Mutations in an antibody Fv directed at an Enterococcus killer protein

The target was the prophage maintenance system killer protein from Enterococcus, with the sequence: MTIYLTAKDIIRTNAKVISRFSEGETIGVKEAHSLDMTIKQPSQAVFEKELYPTIYDKASILVINLVTKRPFHNGNKRTAFVAKITFLELNGYTTSFSQQEAIHFILDITVIDTPTT

The starting antibody Fv, numbered sequentially along each of its VH and VL chains, was: VH: EVQLQESGPSLVKPSQTLSLTCSVTGDSSTADPWSWIRKFPGNKLEYMGYIVGKDDTSYHPSLKSRISITRDTSKNQYYLQLNSVTTEDTATYYCASENEAVWGAGTTVTVSS VL: DIVLTQSPATLSVTPGDSVSLSCRASQSVGTSLHWYQQKSHESPRLLIKYAIILQSGIPSRFSGSGSGTDFTLSINSVETEDFGMYFCQQEGVDTDTFGGGTKLEIK

The predicted pose of the binder on its target:
Amino acid sequence: MTIYLTAKDIIRTNAKVISRFSEGETIGVKEAHSLDMTIKQPSQAVFEKELYPTIYDKASILVINLVTKRPFHNGNKRTAFVAKITFLELNGYTTSFSQQEAIHFILDITVIDTPTT
Amino acid sequence: EVQLQESGPSLVKPSQTLSLTCSVTGDSSTADPWSWIRKFPGNKLEYMGYIVGKDDTSYHPSLKSRISITRDTSKNQYYLQLNSVTTEDTATYYCASENEAVWGAGTTVTVSS
Amino acid sequence: DIVLTQSPATLSVTPGDSVSLSCRASQSVGTSLHWYQQKSHESPRLLIKYAIILQSGIPSRFSGSGSGTDFTLSINSVETEDFGMYFCQQEGVDTDTFGGGTKLEIK
């Protein structure tokens, strides 16, 4: 059984990301409907068949929605990365990062100026 | 460890404004969702709303016209203001840190003439 | 406005019995469903997060199951300290809602 992130899990992640990398930028939800769709889509099913059957399919659509739907004022890409790590670890999958390490890794990438649109 | 304590009046008259304070002690080092919940007579719970970051709030739709949740970071305090109260607002009010899974002890407010 | 319906409203049991408490959502909430215990004159205590994740310090006789619309809190071999109110909560973007509660009381 897959465990899904709550709205407040992702909101808290965004607040941490902004305070760490983008201090002074507006924190919070810009598009509440977009966030609602973002948290619900990984679990979507049609006629009892999941649209995103593997854990990695679910993680991918979560990231894609955070990046493309941009439910937050700021930090949507960084939030997507940390949310992916958090989601996978919540479901027992090993990553290279904890949440704190993922935040640290984003800081290193920002210093190197790796483009992520 | 985080500890929360609600304070404010126990009796408020109809049509007045209810104002409560949540005082936070211990390590609350980041912007977490900080919420207010109330329990009515008969054990019904209602989520009133939350604040996150500097001033990002979300409120229960039935309360949007008369609720305000604010914070004072320098005092480590969160505030609830509920305008135009009626006897139906009689409840025990809790503040909570959902990230820490910690609730205050609650404060009972009676709205009565 | 997601409605959570808890049943039964009251459950009378003898210590040592095993019980199941039901929470049903009016629409899918995925795993954004949490269980709280509240004893008389105490603040609520989180037991289960994400429908199934037992919280630190909560006895292993508590377990959660379900996803989507149908959820169950199970207590294997009820102890005297377990009597009180049990609430489910769903997390939404706009607002959270709580179930009406199940009172677990001594028979």
């Amino acid at each position: 059984m897959t465990i899904y992130l709550t709205a407040k899990d992702i909101i808290r992640t965004n607040a941490k990301v902004i305070s760490r990398f983008s201090e002074g930028e507006t924190i919070g939800v810009k598009e509440a409907h977009s966030l609602d769709m973002t948290i619900k889509q990984p679990s979507q099913a049609v006629f009892e068949k999941e649209l995103y059957p593997t854990i990695y399919d679910k993680a991918s659509i979560l990231v894609i929605n955070l990046v493309t739907k941009r439910p937050f004022h700021n930090g949507n890409k960084r939030t997507a990365f940390v949310a992916k790590i958090t989601f996978l670890e919540l479901n027992g999958y090993t990553t290279s990062f904890s949440q704190q390490e993922a935040i640290h890794f984003i800081l290193d990438i920002t210093v190197i100026d790796t483009p992520t649109t | 460890e985080v500890q929360l304590q609600e304070s404010g009046p126990s009796l408020v008259k109809p049509s007045q404004t209810l104002s409560l304070t949540c005082s936070v002690t211990g390590d609350s080092s980041t912007a977490d969702p900080w919420s207010w919940i109330r329990k009515f007579p008969g054990n019904k719970l209602e989520y009133m709303g939350y604040i996150v970051g500097k001033d990002d709030t979300s409120y229960h739709p039935s309360l949007k016209s008369r609720i305000s949740i604010t914070r004072d970071t320098s005092k480590n305090q969160y505030y609830l203001q509920l305008n135009s109260v009626t006897t139906e607002d009689t409840a025990t009010y809790y503040c909570a840190s959902e990230n820490e899974a910690v609730w205050g002890a609650g404060t009972t407010v009676t709205v009565s003439s | 406005d997601i409605v959570l319906t808890q049943s039964p409203a009251t459950l009378s049991v003898t210590p040592g019995d095993s019980v199941s408490l039901s929470c049903r959502a009016s629409q899918s909430v995925g795993t954004s469903l949490h269980w709280y215990q509240q004893k008389s004159h105490e603040s609520p205590r989180l037991l289960i997060k994400y429908a199934i994740i037992l919280q630190s310090g909560i006895p292993s006789r508590f377990s959660g199951s379900g996803s989507g619309t149908d959820f169950t809190l199970s207590i294997n071999s009820v102890e005297t300290e377990d009597f009180g109110m049990y609430f489910c909560q769903q997390e939404g973007v706009d607002t959270d809602t709580f179930g009406g509660g199940t009172k677990l009381e001594i028979k």

All structures and changes in binding described here came from prediction, and none from measurement.

The first trial introduced VL G30S in CDR-L1, and predicted affinity rose. The glycine had made no steady contact, whereas the serine grazed target Tyr4 and Ser43, and VH Tyr47 gained a hydrogen bond to target Lys8. Serine may also have steadied the loop, as such light contact seemed an incomplete explanation. The mutation was carried forward in the running best.

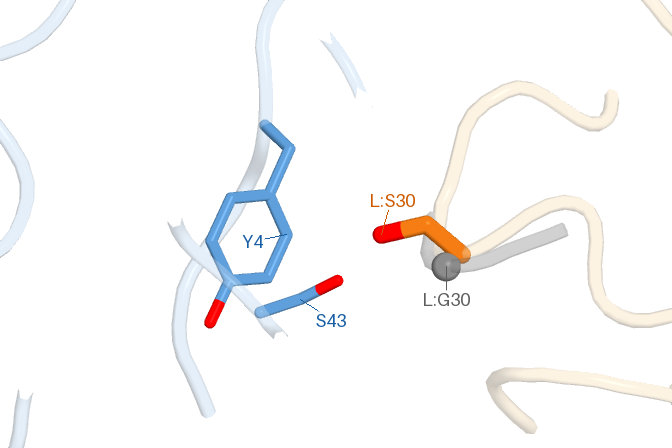
VL G30S beside target Tyr4 and Ser43, with the old residue gray, the new one orange and the target residues blue. The close-ups each come from a single predicted structure, whose polar contacts are dashed; a bond that most other predictions lack is treated as absent in the text.

Computationally, the binder carrying VL Y50I bound far less favorably than the running best. In CDR-L2, the tyrosine had rested against target Ile3, Thr6, Asp9 and Leu90 and hydrogen-bonded to Asp9. The variant could not be placed with confidence, perhaps because isoleucine lacked both the ring's reach and its hydroxyl.

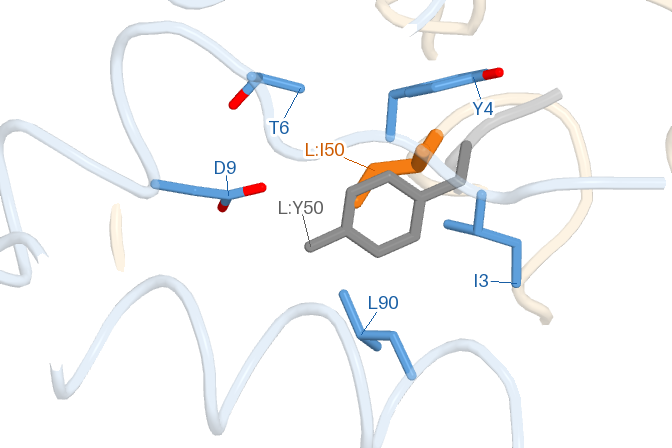
VL Y50I with target Ile3, Thr6, Asp9 and Leu90.

At the same position, incorporating VL Y50N was predicted to reduce affinity. Asparagine retained contact with target Ile3 but lost Thr6, Asp9 and Leu90. Although able to donate a hydrogen bond, it was apparently too short to stand in for tyrosine.

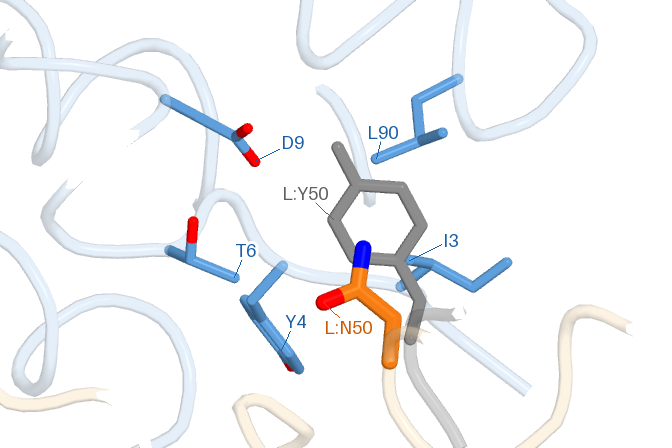
VL Y50N with target Ile3, Thr6, Asp9 and Leu90.

The fourth trial combined VH D56Q, VL T31S and VL S32V, which made the modelled binder far inferior to the running best. VH Asp56 in CDR-H2 had hydrogen-bonded to the backbone of target Val29. In CDR-L1, VL Thr31 had met target Ile3 and bonded to the Tyr4 backbone, while VL Ser32 lay against target Thr6. No reliable complex emerged, and no single mutation could be blamed.

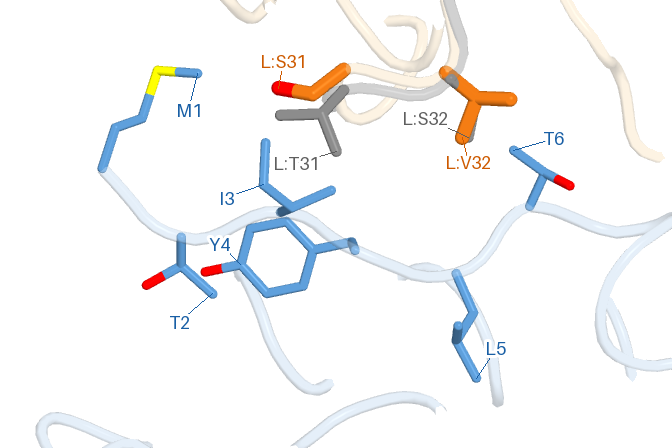
VL T31S and S32V laid onto the earlier pose, beside target Ile3, Tyr4 and Thr6.

The binder was next modified through VH Y50F, VH E98W and VL S32D, and its computed affinity fell sharply. VH Tyr50 (CDR-H2) and VH Glu98 (CDR-H3) had both contacted target Lys8, the latter with a salt bridge. Replacing that charge with a bulky ring could have been costly, as could placing an acid beside target Thr6, but the pose was too uncertain to tell.

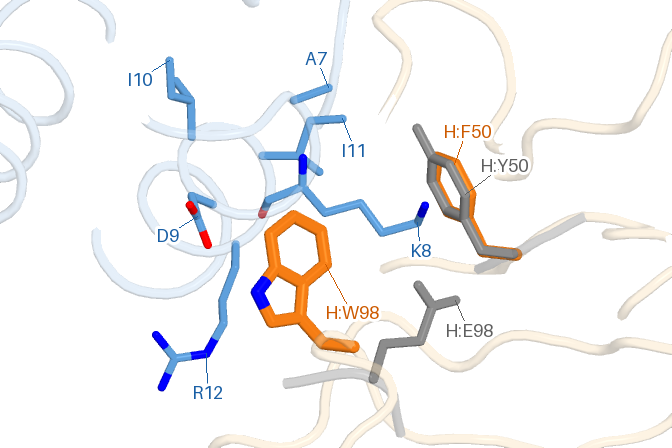
VH E98W and Y50F laid onto the earlier pose, near target Lys8, Ile11 and Arg12.

For VL Y50D, the predicted direction of binding was steeply downward, and no dependable pose was found. Aspartate removed the ring that had covered target Ile3 and Leu90, and probably set a negative charge near target Asp9, where tyrosine had offered a hydrogen bond.

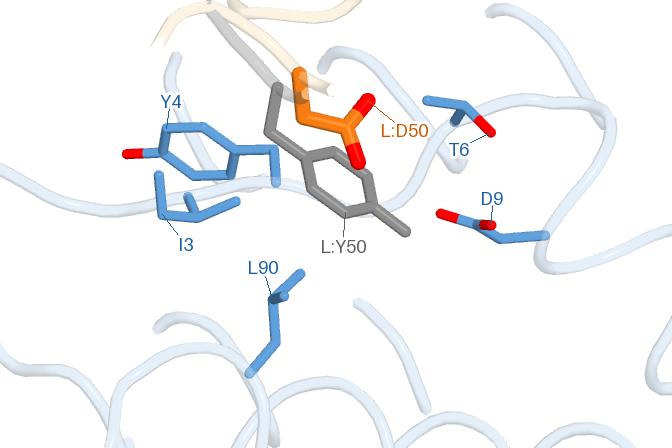
VL Y50D laid onto the earlier pose, with target Ile3, Asp9 and Leu90.

The seventh trial introduced VH D56Y, and predicted affinity rose sharply. The aspartate had touched target Gly28 and hydrogen-bonded to the Val29 backbone. Tyrosine gave up that bond but spread across target Ile11, Ile27, Gly28 and Val29, suggesting that this nonpolar patch rewarded burial under a ring. Target Lys8 meanwhile gained a salt bridge to VL Glu91, while losing its contact with VH Tyr47 and its packing against VH Glu98. This variant became the running best.

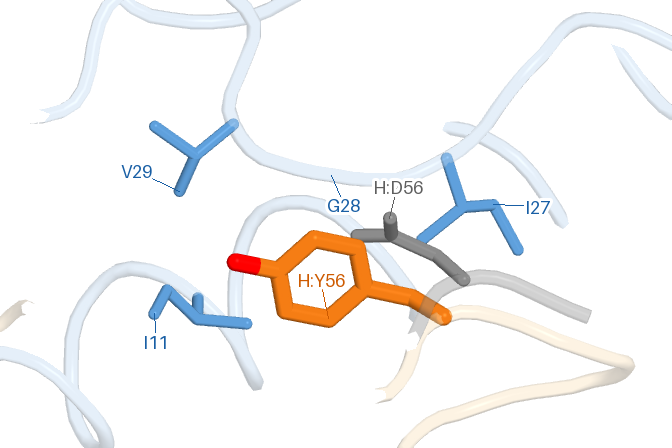
VH D56Y with target Ile11, Ile27, Gly28 and Val29.

Computationally, the binder carrying VL D94N in CDR-L3 bound comparably to the running best. Both side chains only brushed target Ala32, so the charge seemed to matter little at this edge. The mutation was not kept.

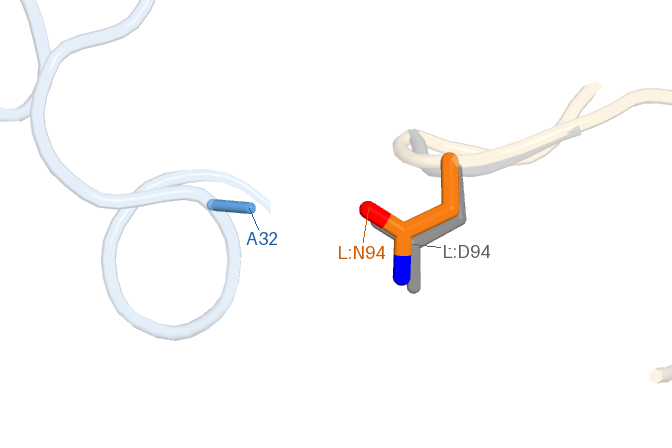
VL D94N beside target Ala32.

Incorporating VH Y50K was predicted to reduce affinity greatly. The tyrosine had lain against target Lys8, and the variant had no trustworthy pose. Lysine presumably removed a supporting surface while bringing like charges together.

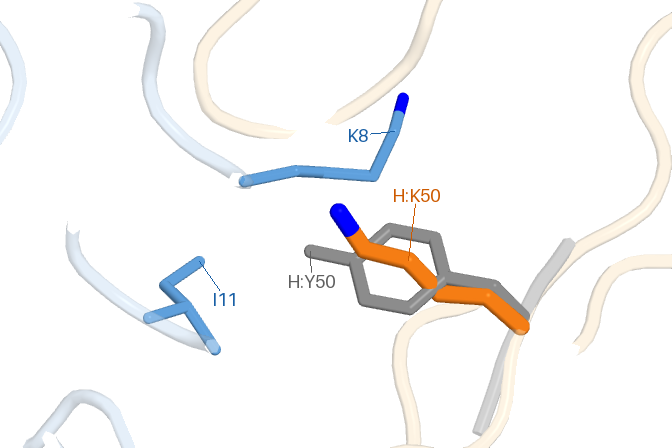
VH Y50K laid onto the earlier pose, with target Lys8 and Ile11.

In the tenth trial, VL Y50L, E91N and D94Y together made the modelled binder far inferior to the running best. Besides the ring of VL Tyr50, they removed VL Glu91 in CDR-L3, which had hydrogen-bonded to target Thr6 and paired with Lys8. Either loss, or the added bulk near target Ala32, might explain why the complex could not be confidently modelled.

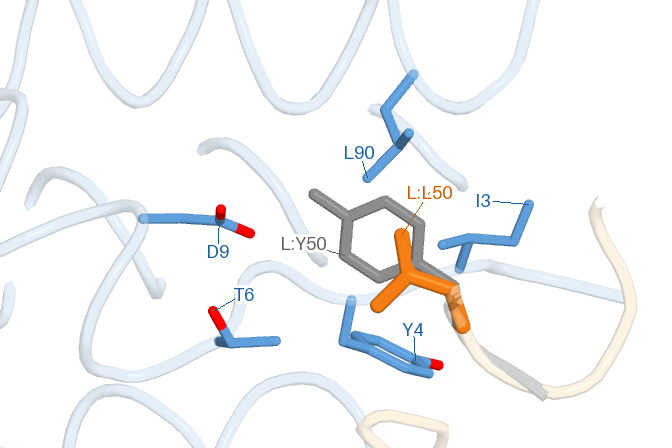
VL Y50L laid onto the earlier pose, with target Ile3, Asp9 and Leu90.

The predicted consequence of combining VH D32S, VH Y50I and VL Y50F was a large loss in binding. VH Asp32 in CDR-H1 had bonded to target Arg12 through its backbone, which serine could in principle also do. The other mutations removed the ring beside target Lys8 and the hydroxyl directed at target Asp9. These seemed likelier causes, but the pose was unreliable and their effects were inseparable.

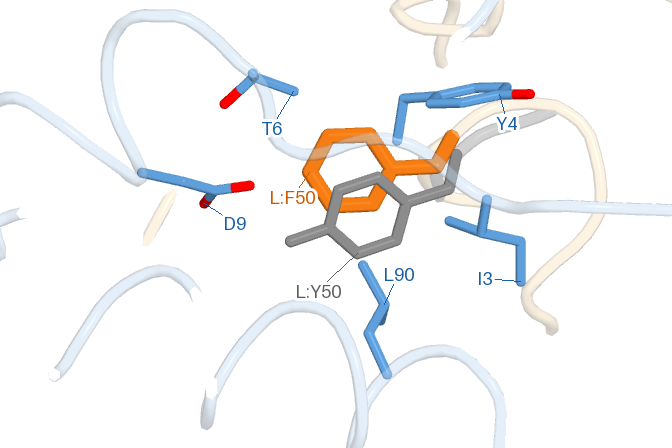
VL Y50F laid onto the earlier pose, with target Ile3, Asp9 and Leu90.

With VH S29D, VL T31N and VL D94G, computed binding moved steeply downward. The pose shifted, and VL Asn31 kept contact with target Ile3 but lacked the threonine's hydrogen bond to the Tyr4 backbone. VH Asp29 in CDR-H1 gained only a glancing contact with target Ile27, and VL Gly94 had no steady partner. VL Tyr50 no longer lay against target Thr6 and Asp9, while like charges approached target Asp9 and Arg12. Which mutation drove the shift remained unresolved.

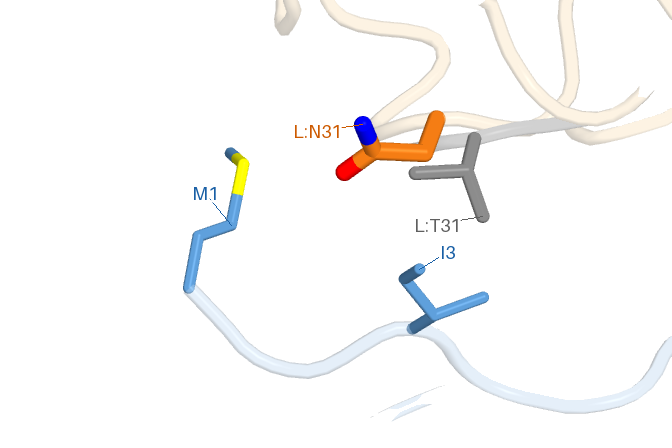
VL T31N near target Met1 and Ile3, with the old binder laid onto the new pose.

The thirteenth trial introduced VH T30K in CDR-H1, and predicted affinity held steady. A backbone hydrogen bond to target Arg12 gave way to a faint contact, suggesting that the bond had contributed little. The running best was unchanged.

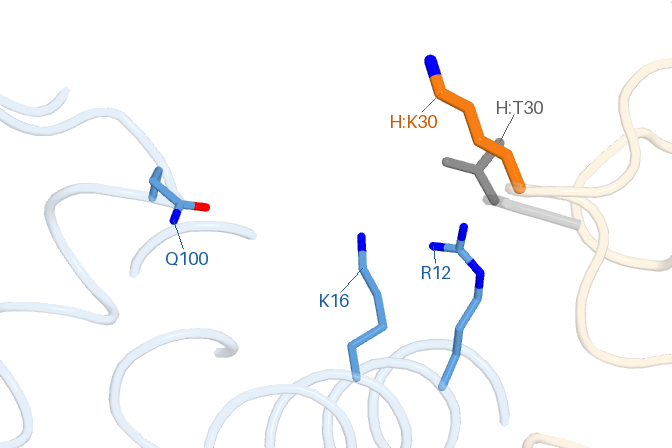
VH T30K with target Arg12, Lys16 and Gln100.

Computationally, the binder carrying VH Y50T bound far less favorably than the running best. Threonine scarcely reached target Lys8, and VH Tyr56 lost contact with target Ile11. The ring of VH Tyr50 may therefore have both supported the lysine and helped to position its neighbor.

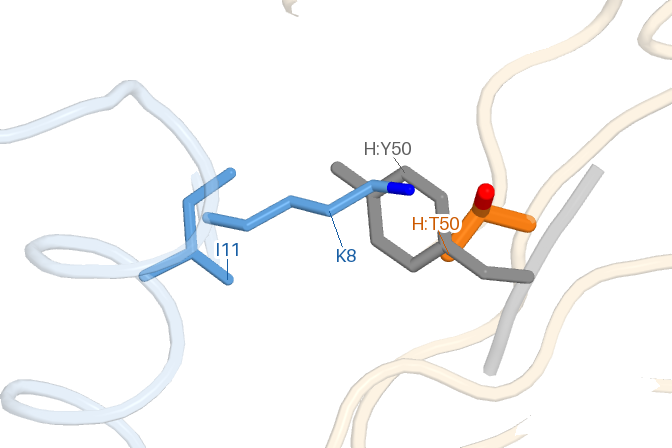
VH Y50T with target Lys8 and Ile11.

Incorporating VH Y56F was predicted to reduce affinity. Phenylalanine covered target Ile11, Ile27, Gly28 and Val29 just as tyrosine had. The hydroxyl thus appeared to matter, although the contacts did not reveal why.

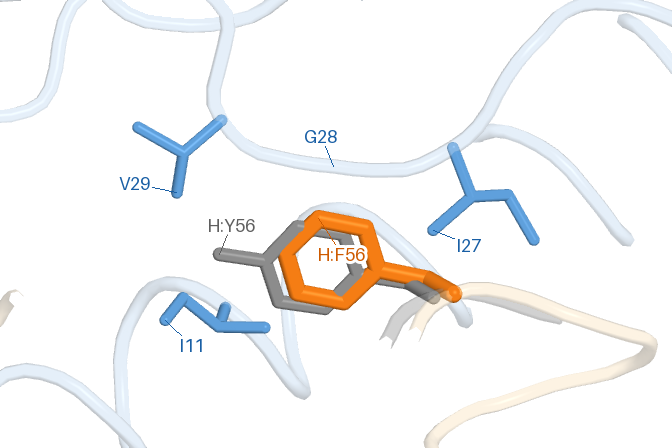
VH Y56F with target Ile11, Ile27, Gly28 and Val29.

In the sixteenth trial, VH E98N, VH N99K and VL V93Y made the modelled binder superior to the running best. In CDR-H3, VH Asn98 exchanged the glutamate's salt bridge with target Lys8 for a hydrogen bond to Arg12. VH Lys99 stayed against target Arg12 despite their like charges, and added a salt bridge to Asp9 and a hydrogen bond to Thr6. In CDR-L3, VL Tyr93 kept the valine's contacts with target Ala7, Ala32, Leu35 and Asp36 and added a hydrogen bond to the Ala32 backbone. These bonds presumably outweighed VL Glu91 nearing target Asp9 and VL Tyr50 leaving target Thr6. All three mutations were carried forward, though none could be credited alone.

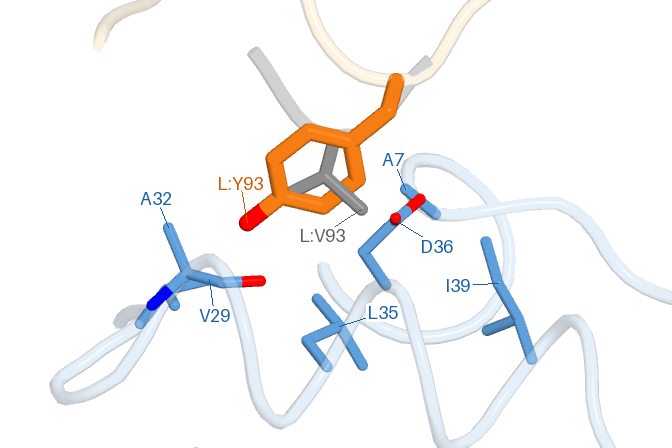
VL V93Y with target Ala7, Ala32, Leu35 and Asp36.

The mutation VH P33I in CDR-H1 made no clear difference to predicted binding. Where proline had skimmed target Lys8 and Arg12, isoleucine settled against both and against Ile11. However, VH Tyr56 lost target Ile11 and VH Lys99 lost its salt bridge, so gains and losses may have cancelled. The mutation was not kept.

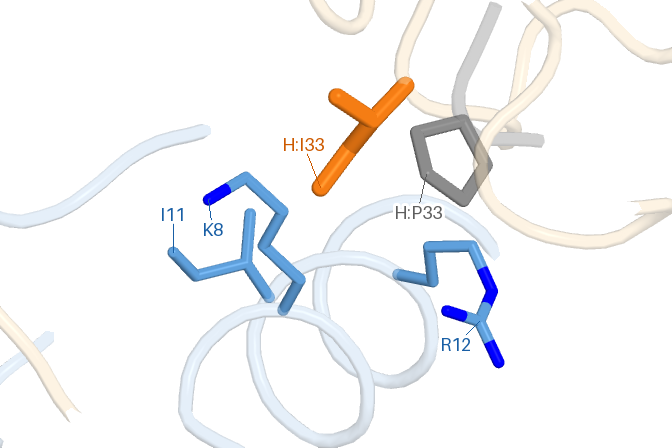
VH P33I with target Lys8, Ile11 and Arg12.

The best design overall came from the sixteenth trial and carried VH D56Y, E98N and N99K with VL G30S and V93Y. It was predicted to bind far better than the starting design, with a confidently modelled interface, and its sequence was: VH: EVQLQESGPSLVKPSQTLSLTCSVTGDSSTADPWSWIRKFPGNKLEYMGYIVGKDYTSYHPSLKSRISITRDTSKNQYYLQLNSVTTEDTATYYCASNKEAVWGAGTTVTVSS VL: DIVLTQSPATLSVTPGDSVSLSCRASQSVSTSLHWYQQKSHESPRLLIKYAIILQSGIPSRFSGSGSGTDFTLSINSVETEDFGMYFCQQEGYDTDTFGGGTKLEIK

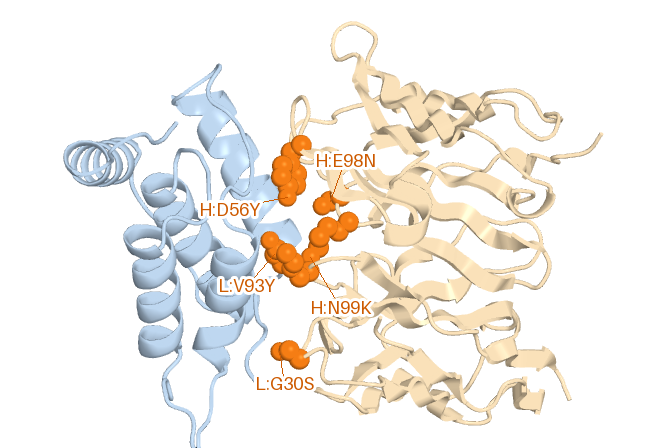
The whole final complex, with the target pale blue, the binder pale orange and the side chains that differ from the start as orange spheres.

Taken together, the predictions favored tyrosine at three positions: VL 50, against target Ile3 and Leu90 and bonded to Asp9; VH 50, beside target Lys8; and VH 56, over target Ile11 and Ile27 to Val29. Around these, the best design retained the acids VL Glu91 and Asp96 near target Lys8, and VL Thr31 on the backbone of target Tyr4, although none was tested alone. Serine was preferred to glycine at VL 30. VH Asn98, VH Lys99 and VL Tyr93 were favored as a set, supplying polar partners for target Arg12, Asp9 and the Ala32 backbone.

The predictions argued against smaller or charged replacements for either Tyr50, and against aspartate or phenylalanine in place of VH Tyr56. Single substitutions at VH 30, VH 33 and VL 94 were tolerated without benefit. In the models, this target was best served by tyrosine rings on its nonpolar surfaces, with complementary charges and hydrogen bonds along the helix bearing Lys8, Asp9 and Arg12.